A tyrosine on a β-strand, with a phenylalanine and several aliphatic side chains nearby, marks this site on the C-terminal sensor domain of a DeoR-like transcriptional repressor from Inconstantimicrobium porci. The binder is a nanobody.

Target: MADELSYHDNIDVYVLGGKMRCRGVCDDMMTLRQLEAMRFDKGFLTGYGVSSEYGLSNTSINTAALHKTVIENSISSVVLVPSYKIGRTGFSVVDEIEKISILITNKDADKLEIKKIKDKGIKVILV

Starting binder: DVQLVESGGGLVQPGGSLRLSCAASESGSDLYAVAWYRQGPGEQRELVAVIIGDDYILYADSVKGRFTISRDNAKNMVYLLMSNLRPEDTAVYYCNRILYGPWGQGTQVTVSS

Co-folded model of the target and the binder:
């Protein structure tokens, strides 16, 4: 049987409606200033962790600021993380869980944490 | 508006393999964030696999270890390699930008015992 393909989240942010593409961490001051002036239809984000209590979080203040700007400037935001990041909290909080439109993660995520996230009105897609 | 076009479906025996292809109908369209979905008879469309950029990949648990999503940037194509196919994988398969835009016609995959 072929090995399952998986990869670390080296890609941080992708946006539609005002095209910007970041491979790895987008931590350039020019990038943040450009994002602040833009509006997007959808923002797609990864992160270090997602929890009901602290929302999306990262390990870098600069990355968290960039992610917050993407969420604020997008009509909808989609967070995609593998299940082991559910219930995990990084050093820098991006934003409240309620600011996220959709969370996509694996079915084996912590069921209690997923329930808490759903209870806050977030659409969760388990794949 | 950009429509993605699916191809590569067909009839296959259980345990067989198929490779599906996803292309934009217009050249230069951005396939950076694409997902494959499937819809079985009388069922809702469900997410199967996601690719963002070159290397962020997520699979549904039902296909993990059997399906591989990939990208060819030179050809601006996204693929879904389906291995060890089962009758329950029978569905119309669609690719689309993640939760965005109009659906294509899809490509039928039939796994017949």
């Amino acid at each position: 049987m072929a090995d399952e393909l998986s990869y670390h989240d080296n890609i941080d942010v992708y946006v539609l409606g005002g095209k910007m593409r970041c491979r790895g961490v987008c931590d350039d001051m020019m990038t943040l200033r450009q994002l602040e002036a833009m509006r997007f239809d959808k923002g797609f984000l990864t992160g270090y962790g997602v929890s009901s209590e602290y929302g999306l979080s990262n390990t870098s203040i600069n990355t968290a600021a960039l992610h917050k700007t993407v969420i604020e400037n997008s009509i909808s935001s989609v967070v995609l993380v593998p299940s082991y990041k559910i219930g995990r909290t990084g050093f820098s909080v991006v934003d409240e869980i309620e600011k996220i439109s959709i969370l996509i993660t694996n079915k084996d995520a912590d069921k209690l944490e997923i329930k808490k996230i759903k209870d806050k009105g977030i659409k969760v897609i388990l794949v | 508006d950009v429509q993605l076009v699916e191809s590569g479906g067909g009839l296959v025996q259980p345990g067989g393999s198929l490779r599906l292809s996803c292309a934009a109908s217009e050249s230069g369209s951005d396939l950076y964030a694409v997902a494959w979905y499937r819809q079985g008879p009388g069922e809702q469309r469900e997410l199967v696999a996601v690719i963002i950029g070159d290397d962020y990949i997520l699979y549904a648990d039902s296909v993990k270890g059997r399906f591989t999503i990939s990208r060819d940037n030179a050809k601006n194509m996204v693929y879904l390699l389906m291995s060890n196919l089962r009758p329950e994988d029978t569905a119309v398969y669609y690719c689309n930008r993640i939760l965005y835009g109009p659906w294509g016609q899809g490509t039928q995959v039939t796994v017949s015992s």

All structures and binding outcomes here are computed from modelled interfaces, not measured. Numbering is sequential along each chain, without an antibody scheme. Substitutions are always in the binder, and each variant is compared with the baseline, the best design so far.

Q: A33 in CDR1 rests on target Y14, while D54 in CDR2 grazes target I11 and R23. Are A33→K and D54→Q predicted to improve binding, or are they a liability?

A: They are a liability. No reliable pose emerges. Lysine may be too long and charged for alanine's spot, though either substitution could be responsible.

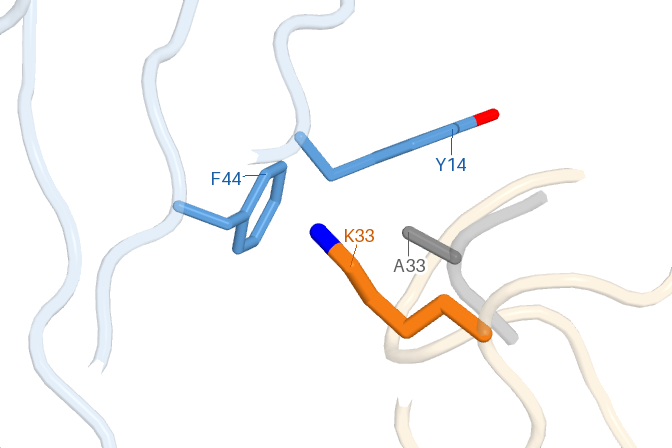
A33→K near target Y14 and F44, with the old side chain gray, the new one orange and target residues blue. Here and below, any dashes link polar atoms that lie close in one sampled model; the text follows the consensus of the predictions, so the two can differ.

Q: Y32 lies against target I11 and Y14, and Y100 in CDR3 against target L16 and K42. What is the expected affinity change with Y32→F and Y100→R?

A: A decrease. The binder's placement becomes uncertain. Arginine might be repelled by the target's lysine, but position 32 also loses a hydroxyl.

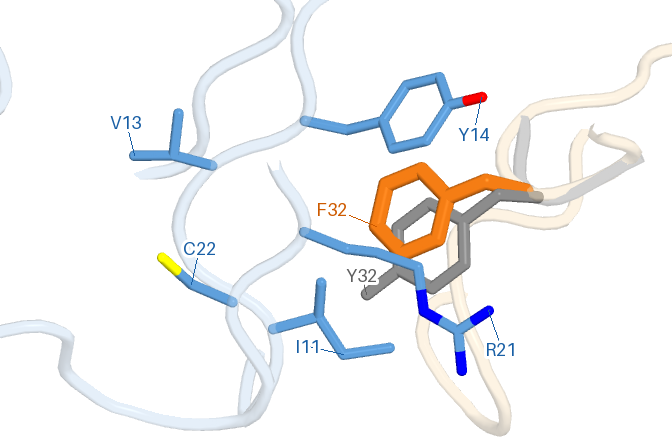
Y32→F laid onto the earlier pose, near target I11 and Y14.

Q: D55 touches target Y7, and Y100 meets target L16 and K42. Is the variant with D55→A and Y100→N predicted to improve on the baseline?

A: No, it is a step backward, with no dependable pose. Both setbacks involving Y100 remove its ring, hinting that the ring is useful.

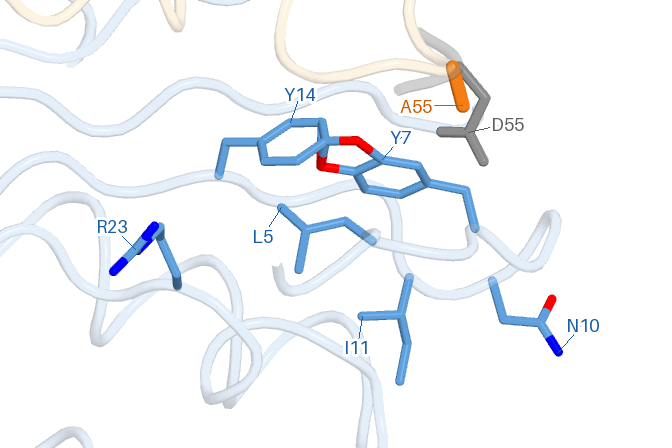
D55→A near target Y7, N10 and I11.

Q: Y32 contacts target I11 and Y14, and D55 target Y7. Y56 packs against target T46 and L80 and hydrogen-bonds to the target backbone at L80 and V81. What happens to predicted affinity with Y32→G, D55→G and Y56→F?

A: It rises, and all three enter the baseline. G32 makes a backbone hydrogen bond to target Y14, G55 brushes target D12, and F56 keeps the packing without the hydrogen bonds. The glycines may let the loops settle, though no substitution can be credited alone.

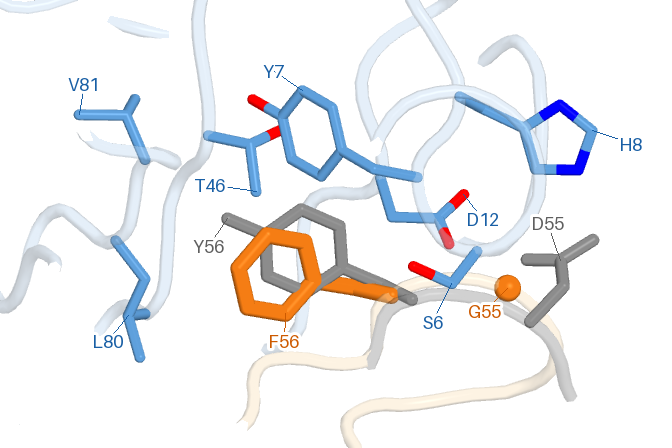
Y56→F and D55→G near target Y7, D12, T46 and L80.

Q: Neither G28 nor D54 holds a steady target contact. Are G28→I and D54→N bad news for predicted binding?

A: No, they are good news, and both are kept. The pose shifts and N54 hydrogen-bonds to the backbone of target I11, while I28 has no lasting contact. Binder S29 gains a backbone hydrogen bond to target Y14 and binder L99 reaches target K42, as binder D30, G32 and A33 lose interactions with that tyrosine. A neutral amide that donates hydrogen bonds may suit position 54 better than an acid.

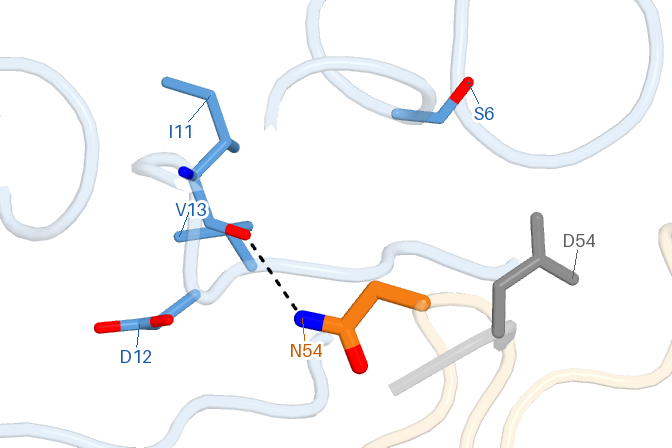
D54→N near target I11 and D12, with the old binder laid onto the new pose.

Q: The backbone of S29 hydrogen-bonds to target Y14, and L58 sits on target P82 and I104. Are S29→Y and L58→I expected to enhance or reduce affinity?

A: To reduce it sharply. Y29 packs and hydrogen-bonds with target R23 instead, and I58 contacts target L80, V81 and I104. These reasonable-looking contacts do not explain the loss.

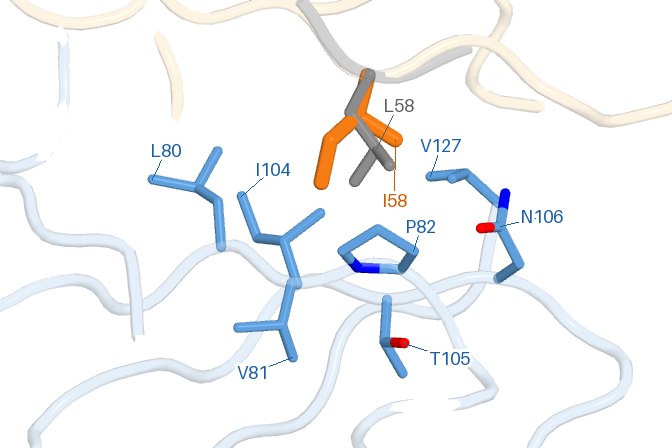
L58→I near target L80, V81, P82 and I104.

Q: G53 skims target Y14, N54 bonds to the backbone of target I11, and L99 packs against target K42, V78 and I102. Do G53→S, N54→L and L99→Y help or hurt predicted binding?

A: They hurt. S53 and L54 find no steady partner. Y99 touches target I102 and makes a backbone hydrogen bond to target K42, but misses target V78. Losing that packing or the asparagine's bond may be the cost.

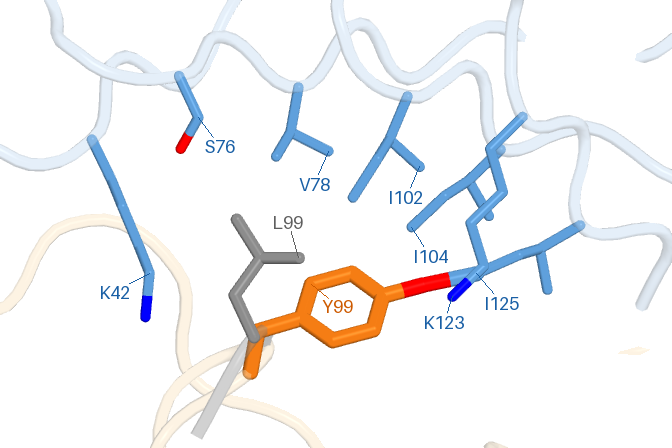
L99→Y near target K42, V78 and I102.

Q: G32 lightly touches target Y14, L16 and F44, V50 meets target L80, and I98 meets target F44. What affinity change is expected from G32→W, V50→Q and I98→E?

A: A large decrease, with no convincing pose. Polar groups probably pay to shed water against these hydrophobic partners, and tryptophan may crowd CDR1.

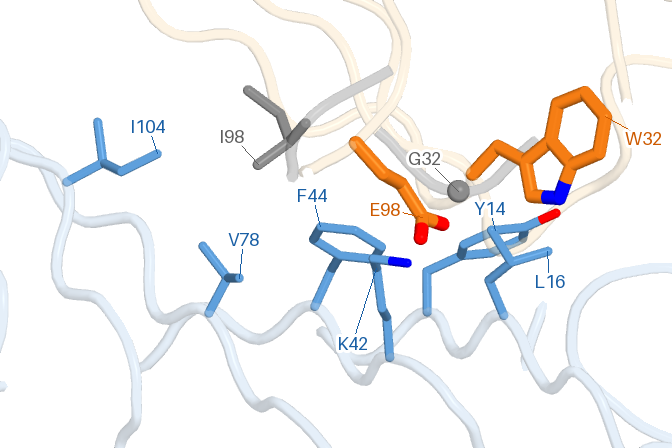
G32→W and I98→E laid onto the earlier pose, near target Y14, L16 and F44.

Q: F56 covers target T46, L80 and P82, I98 touches target F44, and L99 touches target K42, V78 and I102. Is the variant with F56→E, I98→Q and L99→I a predicted improvement?

A: No, it is a long step backward. The complex cannot be modelled with confidence, plausibly because polar side chains now face the target's hydrophobic patch.

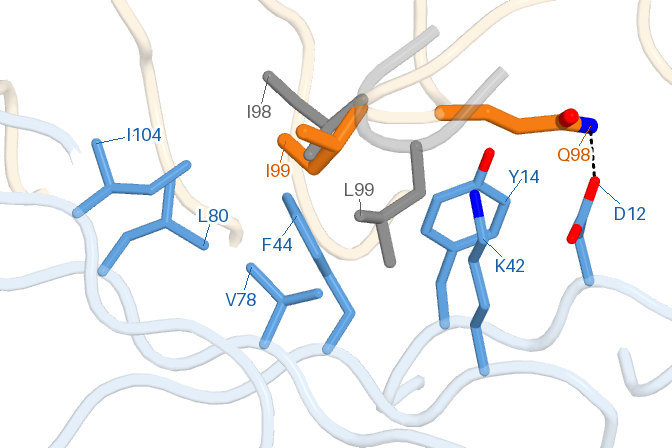
L99→I and I98→Q near target K42, F44 and V78.

Q: I52 leans on target F44, and L99 on target K42, V78 and I102. What happens to predicted affinity when I52→P and L99→W are introduced?

A: It falls steeply, and no clear pose remains. Proline may distort CDR2, or tryptophan may not fit leucine's space.

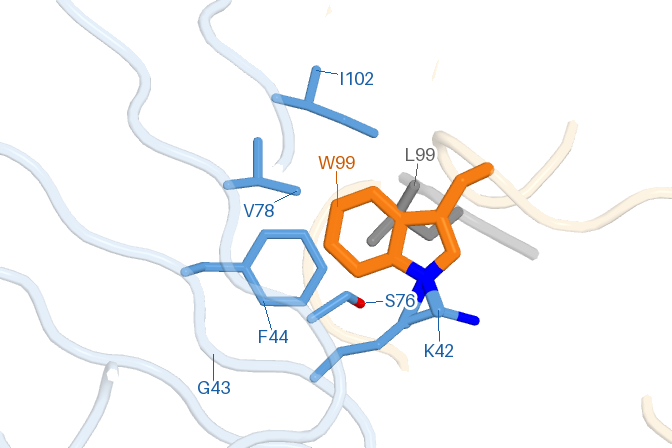
L99→W near target K42, V78 and I102.

Q: S29 bonds through its backbone to target Y14, and L99 contacts target K42, V78 and I102. Are S29→Y and L99→K bad news for predicted binding?

A: Yes, very bad news. Y29 keeps the bond and packs against that tyrosine, but K99 retains only target I102. Binder I52 gains target L80, while binder I98 loses target F44. A loosened CDR3 is one possible cause, although S29→Y now appears in two large losses.

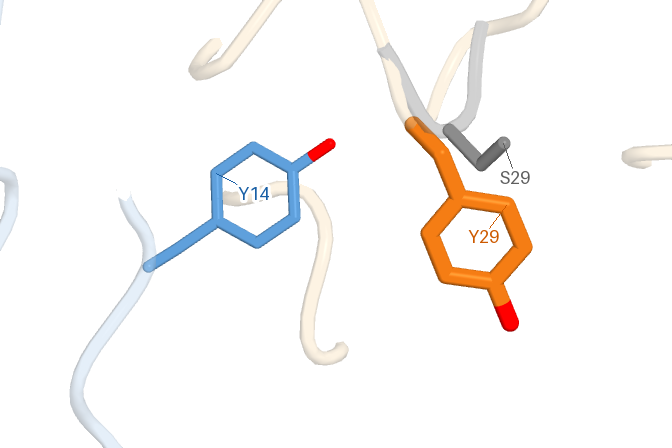
S29→Y beside target Y14.

Q: N54 bonds to the backbone of target I11, F56 covers target T46, L80 and P82, and L58 touches target P82 and I104. Are N54→H, F56→Y and L58→G expected to enhance or reduce affinity?

A: To reduce it greatly. The binding position is unresolved. Glycine strips away leucine's hydrophobic packing, a likely cost that cannot be separated from the other substitutions.

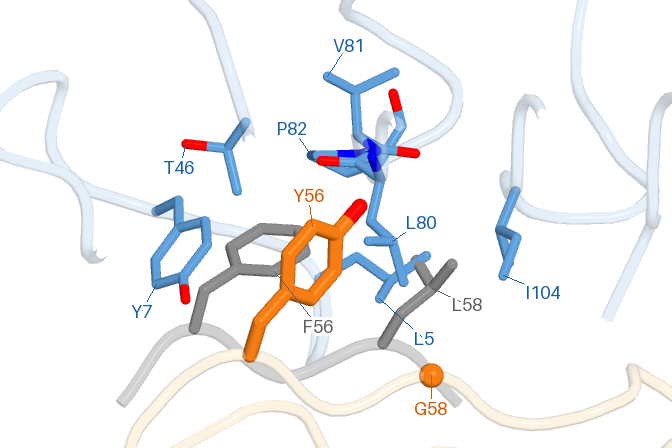
F56→Y and L58→G near target T46, L80, P82 and I104.

Q: I52 touches target F44, and N54 bonds to the backbone of target I11. Are I52→W and N54→I a predicted gain or a liability?

A: A serious liability. The binder adopts a different pose, with W52 on target F44 and L80. I54 lies against target L80, V81, P82, I104 and V127, with a backbone hydrogen bond to target N106. This new packing apparently fails to compensate for the arrangement it displaces.

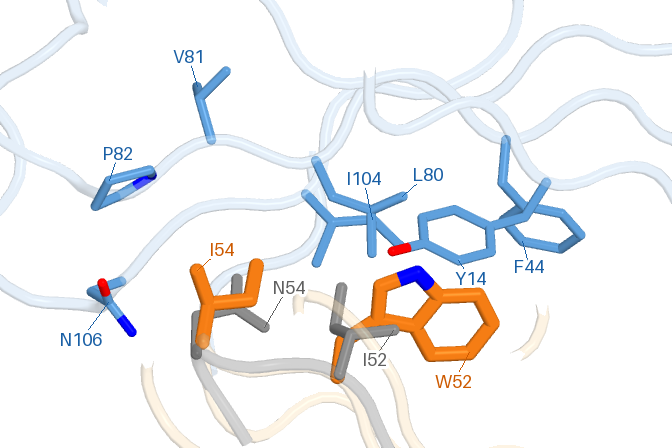
N54→I and I52→W near target F44, L80 and I104, with the old binder laid onto the new pose.

Q: L58 rests on target P82 and I104, the backbone of Y59 hydrogen-bonds to target N106, and I98 touches target F44. What affinity change is expected with L58→Y, Y59→F and I98→V?

A: A large decrease, without a trustworthy pose. Phenylalanine could still make the backbone bond, so suspicion falls more on added bulk at 58 or shorter reach at 98.

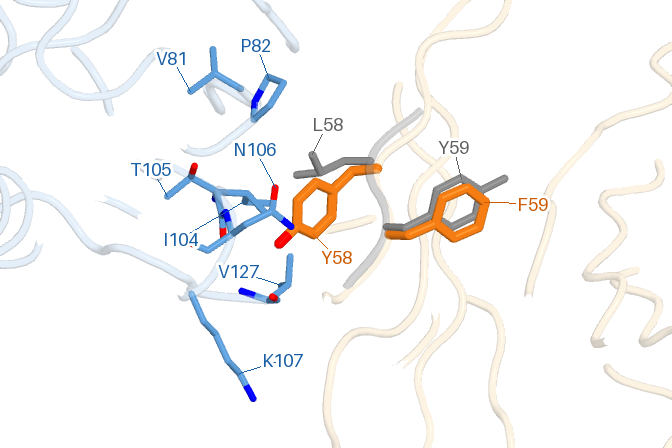
L58→Y and Y59→F laid onto the earlier pose, near target P82, I104 and N106.

Q: D30 makes a backbone hydrogen bond to target Y14, and F56 covers target T46, L80 and P82. Are D30→S and F56→L predicted to beat the baseline?

A: No, they fall far behind. S30 only brushes target L16, and L56 contacts target Y7 and T46, leaving target L80 and P82. A new salt bridge from binder E46 to target K107 does not rescue the variant. Leucine may lack the ring's breadth.

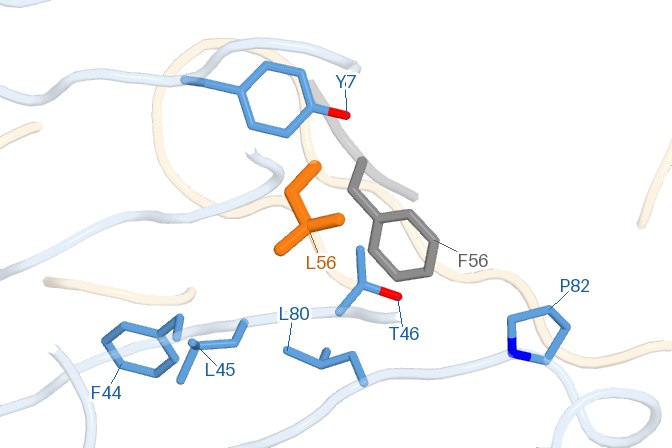
F56→L near target Y7, T46, L80 and P82.

Q: L31 grazes target Y14 and L16, while N54 and Y59 hydrogen-bond to target I11 and N106, respectively. What do L31→A, N54→V and Y59→W do to predicted affinity?

A: It drops heavily, and no firm pose is found. Valine's side chain cannot replace asparagine's hydrogen bond, though the other substitutions may also disturb the loops.

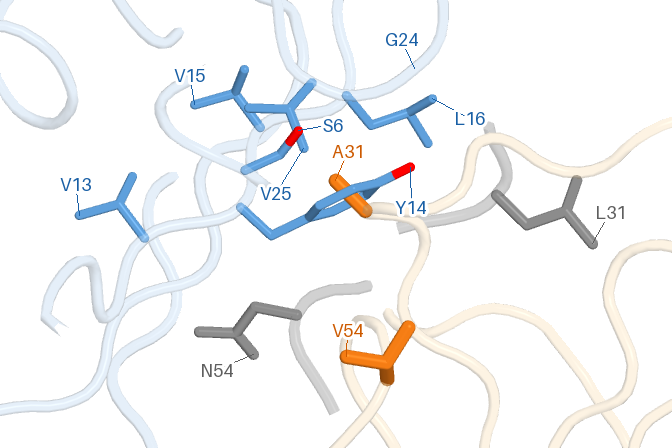
N54→V and L31→A laid onto the earlier pose, near target Y14 and L16.

Q: S29 bonds to target Y14, G32 skims target Y14, L16 and F44, and N54 bonds to the backbone of target I11. Are S29→A, G32→F and N54→D bad news for predicted binding?

A: Yes, decidedly. The modelled placement is unreliable. Restoring a ring at 32 and the acid at 54 may undo the earlier gains.

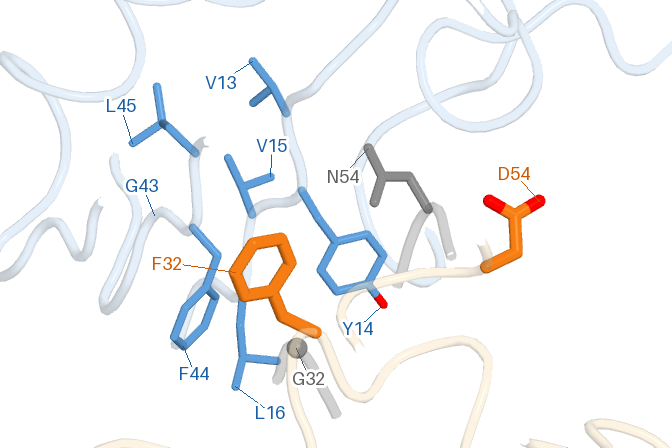
N54→D and G32→F laid onto the earlier pose, near target Y14, L16 and F44.

Q: V34 has no steady target contact, and I98 packs against target F44. Are V34→I and I98→L expected to enhance or reduce affinity?

A: To enhance it, and both join the baseline. L98 keeps target F44 and adds target I104, perhaps because leucine branches farther from the backbone. I34 still has no steady contact but might help from within the fold.

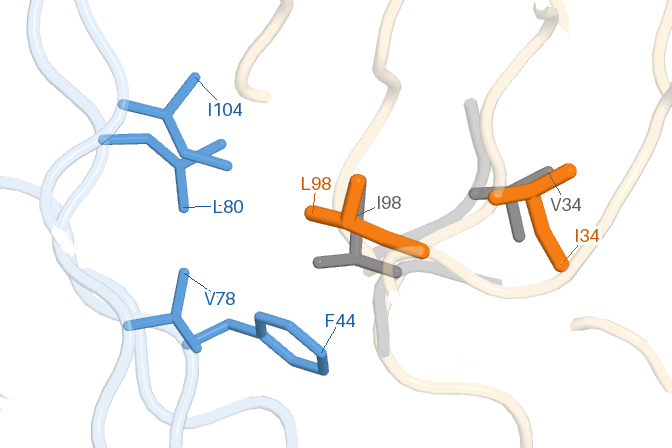
I98→L and V34→I, with target F44, V78, L80 and I104.

Q: G32 lightly touches target D12, Y14 and F44, and F56 covers target T46, L80 and P82. Do G32→K and F56→I improve predicted binding, or are they a liability?

A: They are a major liability. In a different pose, K32 hydrogen-bonds to the backbone of target L126 and touches target V127, while I56 merely grazes target I125. Added bulk at 32 or the missing ring at 56 may unseat the binder.

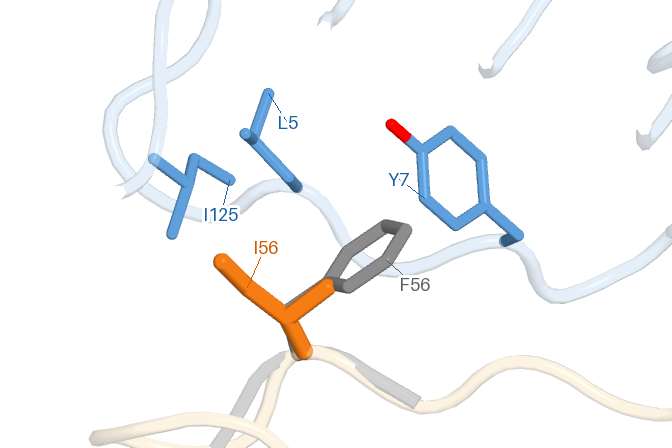
F56→I with target L5, Y7 and I125, and the old binder laid onto the new pose.

The best design overall carries G28→I, Y32→G, V34→I, D54→N, D55→G, Y56→F and I98→L. It is predicted to bind far better than the start, with moderate confidence in the modelled interface.

Final binder: DVQLVESGGGLVQPGGSLRLSCAASESISDLGAIAWYRQGPGEQRELVAVIIGNGFILYADSVKGRFTISRDNAKNMVYLLMSNLRPEDTAVYYCNRLLYGPWGQGTQVTVSS

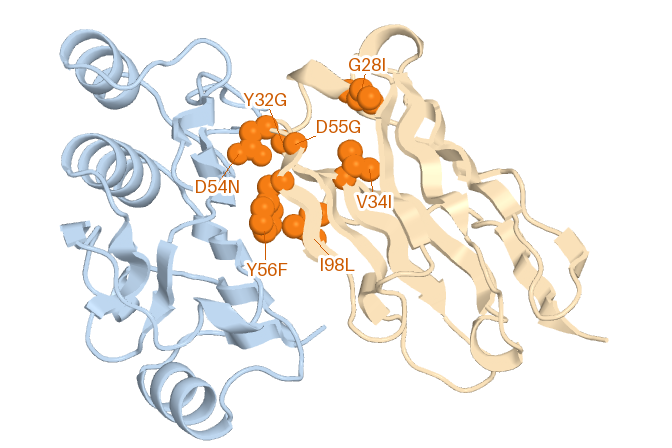
The final complex, with the target pale blue, the binder pale orange and substituted side chains as orange spheres.

The predictions favor hydrophobic cover of the target's strands, centred on target F44, L80 and I104. In the binder, that means phenylalanine at 56 over target T46, L80 and P82, and leucines at 58 over target P82, I104 and V127, at 98 over target F44 and I104, and at 99 on target V78. Binder A33, V50 and I52 fill in around them.

Polar contacts line the rim. Binder Y59, D61 and K64 hydrogen-bond to target N106, and binder Y100 bonds to target D41 while resting on target K42. Binder D61 also pairs backbones with target V127, though it sits near the like charge of target D108. Glycines at 32 and 55 and asparagine at 54 accompany gains, yet neither they nor target Y14 hold steady contacts in the final model.

The predictions disfavor polar or charged replacements in the hydrophobic centre, bulk at 29, 32, 52 or 99, and loss of the ring at 56 or 100. Because substitutions are always tested in groups, these preferences for single positions remain inferences.